Scientist: The target is a YkgJ family cysteine cluster protein from Archaeoglobales. Its site spans the N-terminus and nearby helices and loops, and our binder is a nanobody.

Target: MFKSKVQLENMAVEDRIRRAKKMLSQINPDKVKDDLKKLERAIEETWSYMKEIGVNEICKKCAEETGSCCKEWVEDEVDDVMIVMNMLMGVKMPEKRFKEGFCYFLSENGCILKVRPTICVNFLCDKITKTIGFENEKKLQEIAGRELELGFIVREKILKQLSFYFLERNSSKSYRLPSHSREKISST

Starting nanobody: QVQLQESGGGLVQPGGSLRLSCAASGRIGSINYMSWFRQAPGKEREFVATAFSSSGSTFYADSVQGRFTVSRDNAKNTVYLQMNSLKPEDTAVYYCAIRDDYYGKRPKDYWGQGTQVTVSS

Structure prediction before any mutation:
């Protein structure tokens, strides 16, 4: 999924959450309700298959022994629109970081997000790949691919609603939509 | 580092057709989707179409559904946008975009320079 302008300006995660809460009041959830149901089902299919082939057990043991692969920088991939998508699916945002040095969305019970960045959904470490084998890895990638496609679709539909909202505000007051468009991009 | 080059834009009458191409070059390992966006003068950039690499499926904005077709040539790392039944409101600069979701590193977005499409009588 393409980053929003807010991520490109290195807004702190707490400010992204605050912005997402404000944006949420401008979204009509009925217009994306069916797509959100399809996305949630696809996310559940990914988790169910990971559980079936033993991925969850490998990751649980790894987290207990060595900490999590969810390093702090990973939170930069969770922009305001992705936070809106998670809140629309009933995820409550944390008020503080659970574990210093790790992703803001990591909890005692693992990641709290339903909708996750592509790098998080596609991550298969060596412990996992050695254990599940090629055929299970291929099938997991196919199932996760469906989740990622539906995530893209929902995101673009939400962005369309936000564009309409900001166009109305621009006609009465100077305010710009946070945008994934062709403004200059600097990575940091 | 990825470079994107759009081509195929031009001037066409209403009801006409154009075919846009976007070739990706450079490091091309982890392209999950290739997308088309457009920006008309004085307007925000908007989504047009996406081709997903995992399933070969496609997704379109409502305004172009049924008139535009996106496709990929994976061997050439090229995405195409076939635009039929063109309308004056399709006038815009068309951009292709990819996201490099390379595992273990920060993802990056890459955008082409754009190609102008003008639909007028």
């Amino acid at each position: 999924m393409f980053k929003s302008k807010v991520q490109l300006e290195n807004m702190a995660v707490e400010d992204r959450i605050r912005r997402a809460k404000k944006m949420l009041s401008q979204i009509n959830p009925d217009k994306v309700k069916d797509d959100l149901k399809k996305l949630e089902r696809a996310i559940e299919e990914t988790w169910s298959y990971m559980k079936e082939i033993g991925v969850n057990e490998i990751c649980k043991k790894c987290a207990e022994e060595t900490g999590s692969c969810c390093k702090e920088w990973v939170e930069d991939e969770v922009d305001d629109v992705m936070i809106v998508m998670n809140m629309l699916m009933g995820v409550k945002m944390p008020e503080k970081r659970f574990k210093e040095g790790f992703c803001y969305f990591l909890s005692e019970n693992g990641c709290i997000l339903k909708v996750r960045p592509t790098i998080c959904v596609n991550f298969l470490c060596d412990k996992i790949t050695k254990t599940i084998g090629f055929e299970n890895e291929k099938k997991l990638q196919e199932i996760a691919g469906r989740e990622l496609e539906l995530g893209f679709i929902v995101r673009e539909k939400i962005l369309k609603q936000l564009s309409f909202y900001f166009l109305e505000r621009n006609s009465s007051k100077s305010y710009r939509l946070p945008s994934h468009s062709r403004e200059k991009i600097s990575s940091t | 580092q990825v470079q994107l080059q759009e081509s195929g834009g031009g001037l066409v009458q209403p009801g006409g057709s154009l075919r846009l191409s976007c070739a990706a070059s450079g490091r091309i390992g982890s392209i999950n989707y290739m997308s088309w966006f457009r920006q008309a003068p004085g307007k925000e950039r908007e989504f047009v179409a996406t081709a997903f690499s995992s399933s070969g499926s496609t997704f379109y904005a409502d305004s172009v559904q049924g008139r535009f077709t996106v496709s990929r040539d994976n061997a050439k790392n090229t995405v195409y946008l076939q635009m039929n039944s063109l309308k004056p409101e399709d006038t815009a600069v068309y951009y292709c975009a990819i996201r490099d979701d390379y595992y273990g590193k920060r993802p990056k977005d890459y955008w082409g320079q754009g190609t102008q499409v003008t639909v007028s009588s």

Colleague: All structures and binding outcomes here are computed, not measured. Numbering runs sequentially along each chain, not by an antibody scheme. Each trial mutates the template, the best nanobody so far.

Scientist: What do D101E and D109E, in CDR3, do to affinity?

Colleague: They raise predicted affinity and enter the template. Binder E101 gains a hydrogen bond to target T118 but stops touching I119, while binder E109 keeps contact with target F2 and the K3 backbone. Glutamate's longer reach may help, though neither mutation is tested alone.

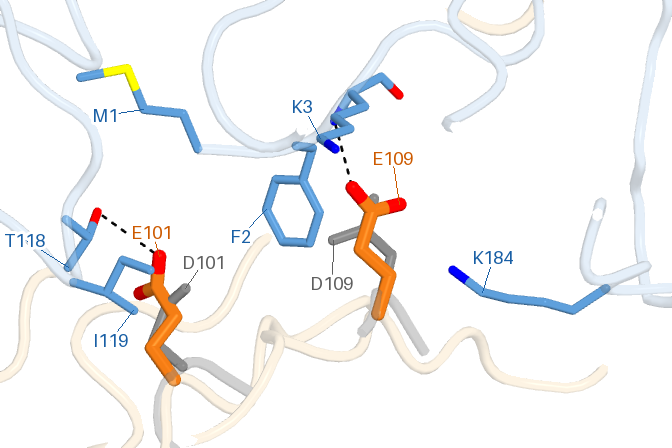
D101E and D109E near target F2, K3, T118 and I119, with old side chains gray, new ones orange and target residues blue. These views use one predicted model apiece and draw its polar contacts as dashes; only those that persist from model to model count as bonds in the text.

Scientist: How would Y33D, S55G, R99E and R106L change the interaction?

Colleague: They are predicted to weaken it greatly, and no reliable pose emerges. The original residues hydrogen-bond to target M1 and E149 and form salt bridges with E77 and D76, so several polar links are at risk together.

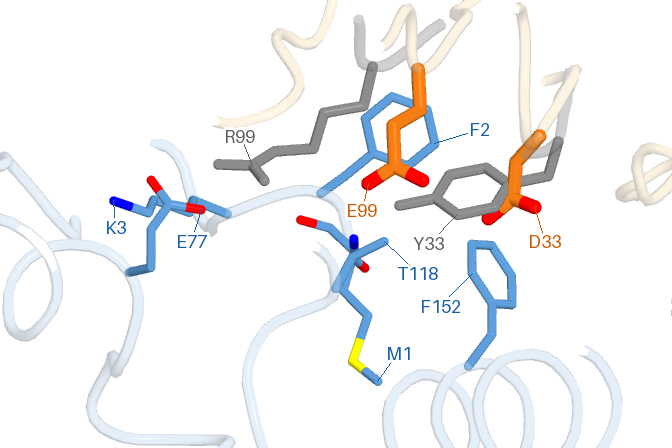
R99E and Y33D, overlaid on the earlier pose, near target M1, F2, E77 and F152.

Scientist: Are R99T and Y103M likely to make the binder stickier?

Colleague: No, it is modelled as less sticky. Short threonine loses arginine's bonds to target E77 and the M1 backbone, and methionine gives up tyrosine's packing against target F123. The pose shifts, and new contacts apparently fail to compensate.

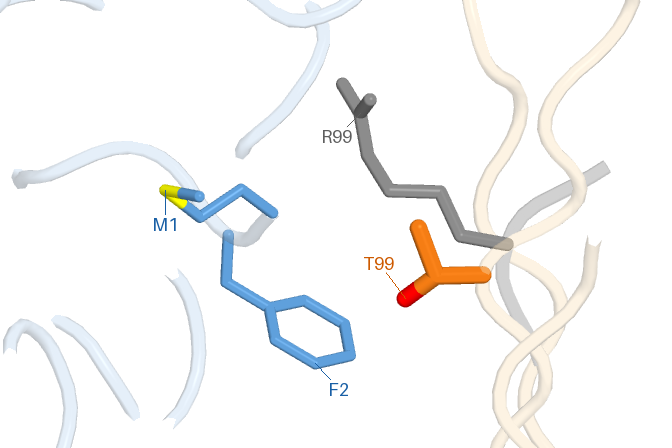
R99T near target M1 and F2, with the old binder overlaid on the new pose.

Scientist: What is the expected effect of S54R and G104K?

Colleague: They are expected to diminish binding. In CDR2, position 54 trades a hydrogen bond to target E149 for one to the Q141 backbone, while binder K104 finds no steady partner. The shifted binder also loses bonds to target K160 and T118.

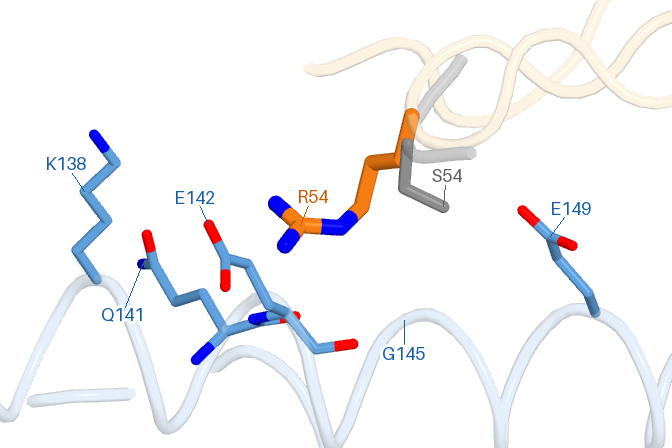
S54R near target Q141, E142, G145 and E149.

Scientist: What do S54R, R99E, G104K and R106K together do to affinity?

Colleague: They raise computed affinity, and all four carry forward. In a shifted pose, binder R54 hydrogen-bonds to target N122 and Q141. Binder K104, where glycine only grazed target W73, forms a salt bridge with D126 and a hydrogen bond to T129. Position 99 releases target M1 and E77, while position 106 switches from target D76 to E77. Only R99E and R106K distinguish this from the previous trial, so together they may let CDR3 settle differently.

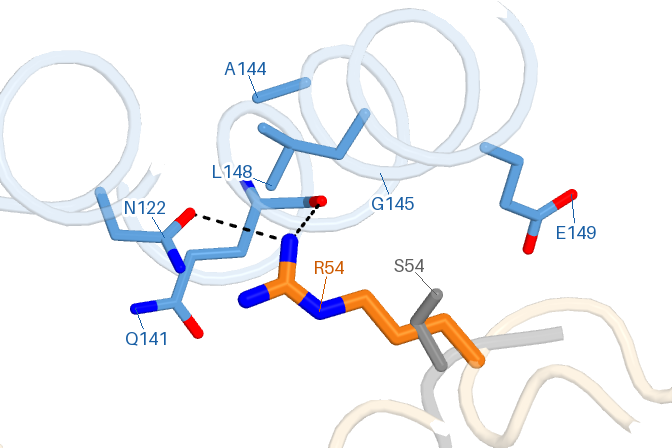
S54R near target N122, Q141, G145 and E149.

Scientist: How would Y33S and E99Y change the interaction?

Colleague: They would weaken it sharply, by prediction, leaving the pose uncertain. In CDR1, serine removes a ring resting against target F152. Binder E99 only brushes target T118, but a bulky tyrosine might not fit there.

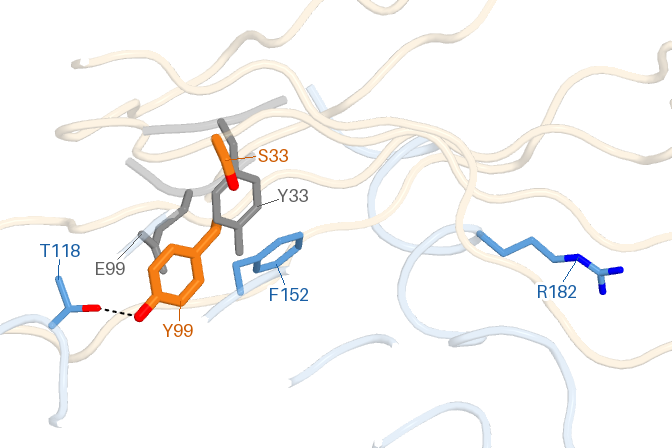
E99Y and Y33S near target T118, F152 and R182.

Scientist: Are D100Q and K108E likely to make it stickier?

Colleague: Yes, it is predicted to be stickier, and becomes the template. Neither CDR3 position holds a steady target contact before or after, so the effect seems indirect. As the pose shifts, binder Y33 regains a hydrogen bond to the target's M1 backbone, and binder Y33 and S35 again meet target F2.

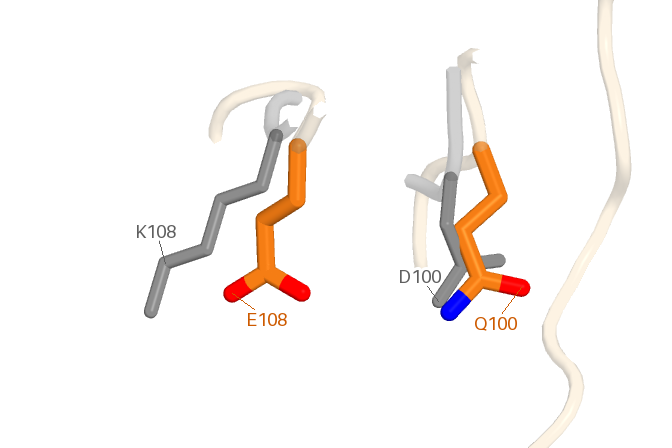
K108E and D100Q, with no target residue close enough to draw.

Scientist: What should we expect from N32D, Y33N, T50I and F59L?

Colleague: Greatly diminished predicted binding, without a dependable pose. Binder N32 scarcely reaches the target, but the other three all touch target F152, with binder F59 also covering target I153, E156 and K157. Removing two aromatic rings plausibly undermines that packing.

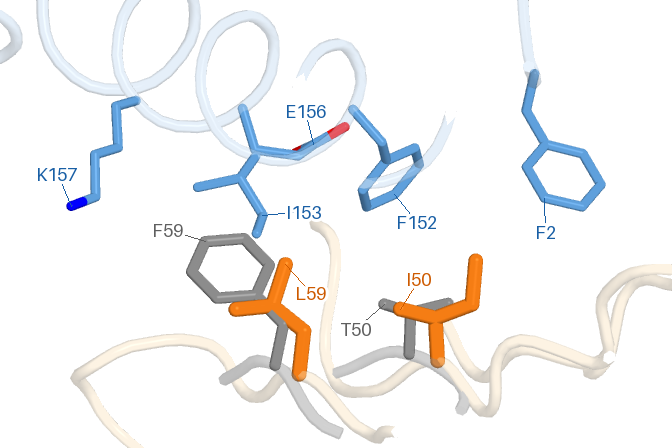
F59L and T50I near target F152, I153, E156 and K157.

Scientist: What do F52S and I98K do to affinity?

Colleague: They reduce modelled affinity severely, and the binder's placement is unclear. Serine probably cannot replace phenylalanine's broad contact with target E149, F152 and I153. Lysine adds charge where isoleucine lightly touched the target's hydrophobic F2.

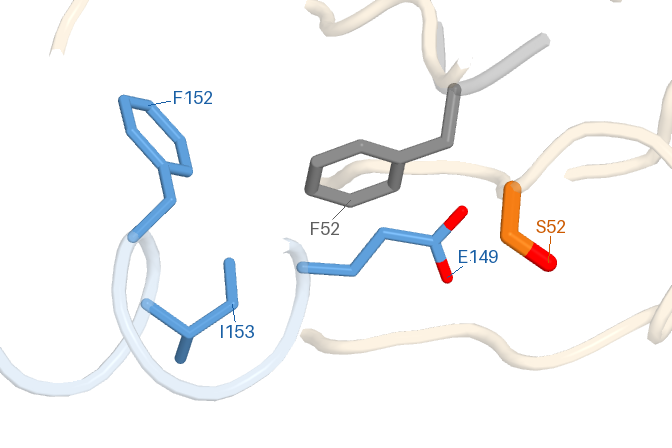
F52S near target E149, F152 and I153.

Scientist: How would F52Y, S55G, A97P and Y103R change the interaction?

Colleague: It is predicted to be far weaker, with no trustworthy pose. The hydroxyls of binder S55 and Y103, residues that hydrogen-bond to target E149 and E137 respectively, disappear. Proline might distort the binder beside target F2, and the hydroxyl added at 52 might crowd the target helix.

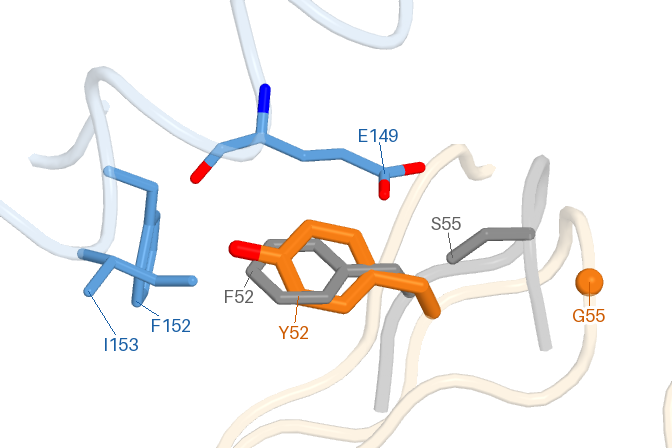
F52Y and S55G, overlaid on the earlier pose, near target E149, F152 and I153.

Scientist: Are Y33K, F52V, R54Q and S55G likely to make it stickier?

Colleague: No, it is computed to be much less sticky, and the pose is unresolved. The template's R54 now forms salt bridges with target E142 and E149, which neutral glutamine cannot make. Two rings against target F152 and a hydroxyl facing E149 go too.

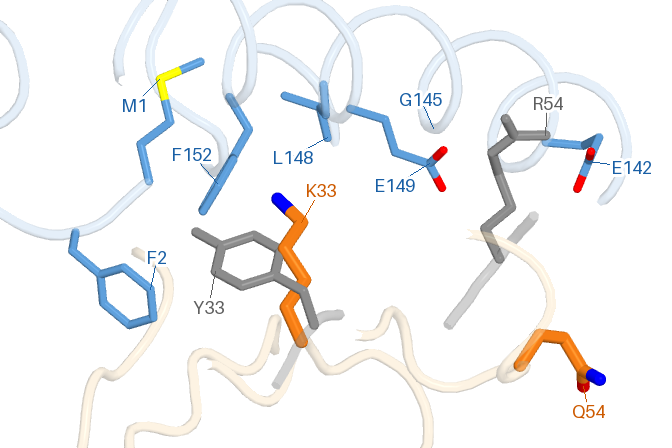
R54Q and Y33K, overlaid on the earlier pose, near target F2, E142, E149 and F152.

Scientist: What is the expected effect of R54S and E109T?

Colleague: They are expected to diminish binding greatly. Serine hydrogen-bonds to target E149 but loses arginine's salt bridges, and threonine lets go of target F2 and K3. The pose shifts, and binder Y33 and S35 leave target F2 as well, suggesting that both regions suffer.

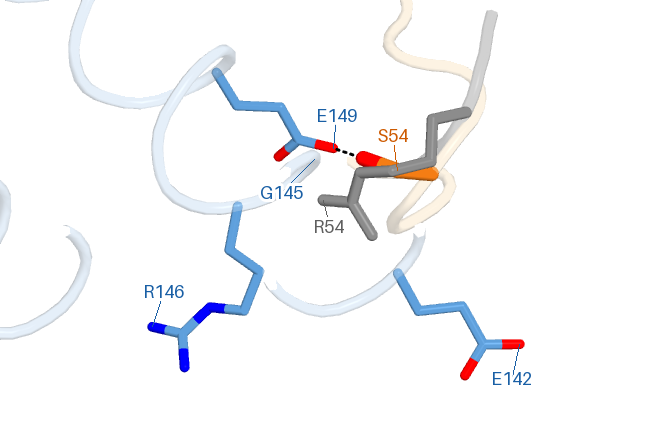
R54S near target E142, G145, R146 and E149.

Scientist: What do S35L, R54Y, K105T and K106H do to affinity?

Colleague: They lower predicted affinity steeply. Leucine touches target F152 as well as F2, and position 105 has little contact to lose. Tyrosine and histidine still pack, but the salt bridges to target E142, E149 and E77 vanish, which may outweigh any gain.

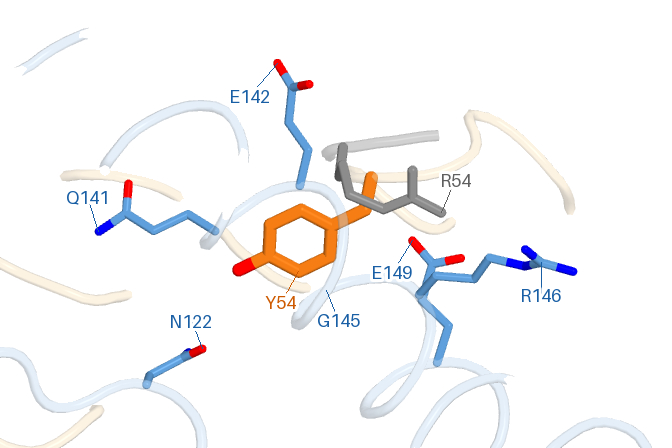
R54Y near target E142, G145, R146 and E149.

Scientist: How would T50F, F52Y, S55A and S57P change the interaction?

Colleague: The prediction is a large weakening, with no convincing pose. Larger side chains may crowd target F152, alanine lacks serine's hydroxyl for target E149, and proline could bend CDR2. Their separate effects are unknown.

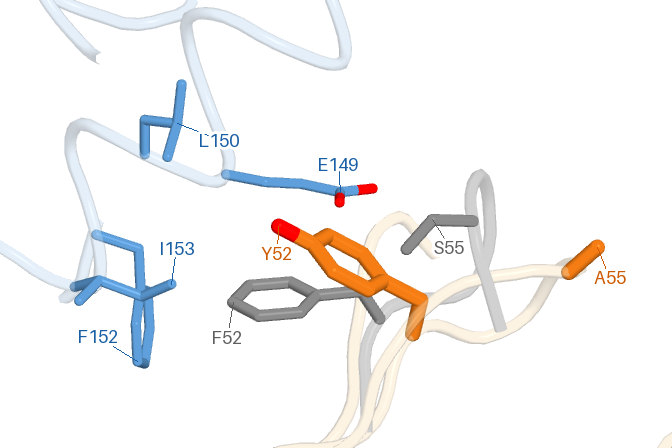
F52Y and S55A, overlaid on the earlier pose, near target E149, F152 and I153.

Scientist: Are S35R and Y103R likely to make it stickier?

Colleague: No, it is predicted to be far less sticky and cannot be placed reliably. A long, charged arginine probably fits poorly where small serine meets target F2. At 103, arginine could in principle pair with target E137, but it replaces a tyrosine already packed and hydrogen-bonded there.

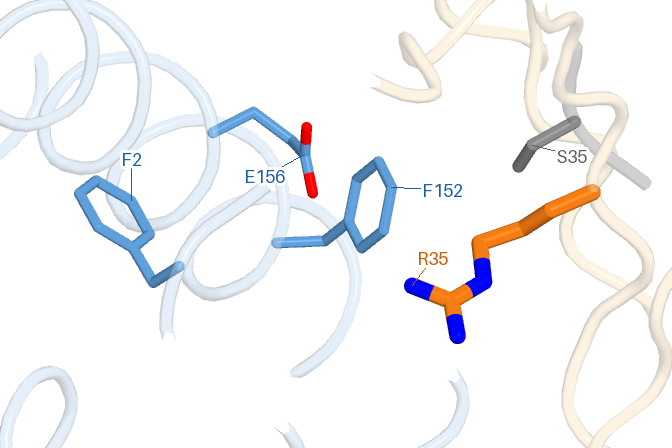
S35R near target F2, F152 and E156.

Scientist: Which design is best overall?

Colleague: The template from the seventh trial, carrying S54R, R99E, D100Q, D101E, G104K, R106K, K108E and D109E. Its predicted binding is far better than the starting nanobody's, and its interface is modelled with confidence.

Final nanobody: QVQLQESGGGLVQPGGSLRLSCAASGRIGSINYMSWFRQAPGKEREFVATAFSRSGSTFYADSVQGRFTVSRDNAKNTVYLQMNSLKPEDTAVYYCAIEQEYYKKKPEEYWGQGTQVTVSS

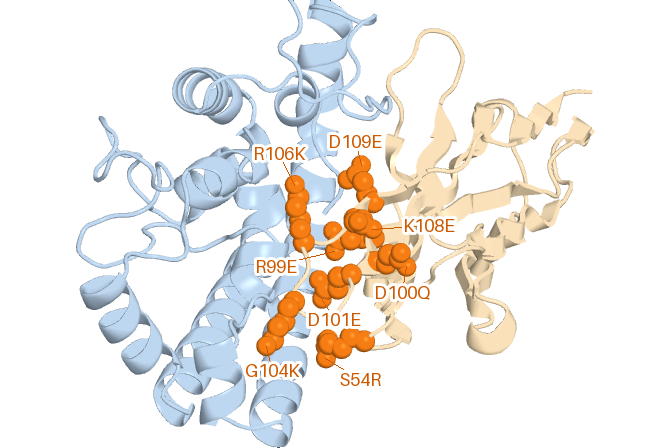
The final complex, target pale blue and binder pale orange, with side chains that differ from the start as orange spheres.

Scientist: So what does this target want from a binder?

Colleague: The predictions favor aromatic cover for target F2 and F152, supplied by binder Y33, F52 and F59 and framework F37, F47 and W111, with small residues at 35, 50 and 97.

Around that core, they favor positive side chains facing the target's acids: binder R54 toward E142 and E149, K104 toward D126, and K106 toward E77. Hydroxyl-bearing S55 and Y103 on the binder add hydrogen bonds, as do its glutamates at 99, 101 and 109.

They disfavor stripping the rings, crowding the small positions, putting proline into contact loops and removing the charge at 54. Because every trial combines mutations, these preferences are inferences about groups of changes, not proven rules for single residues.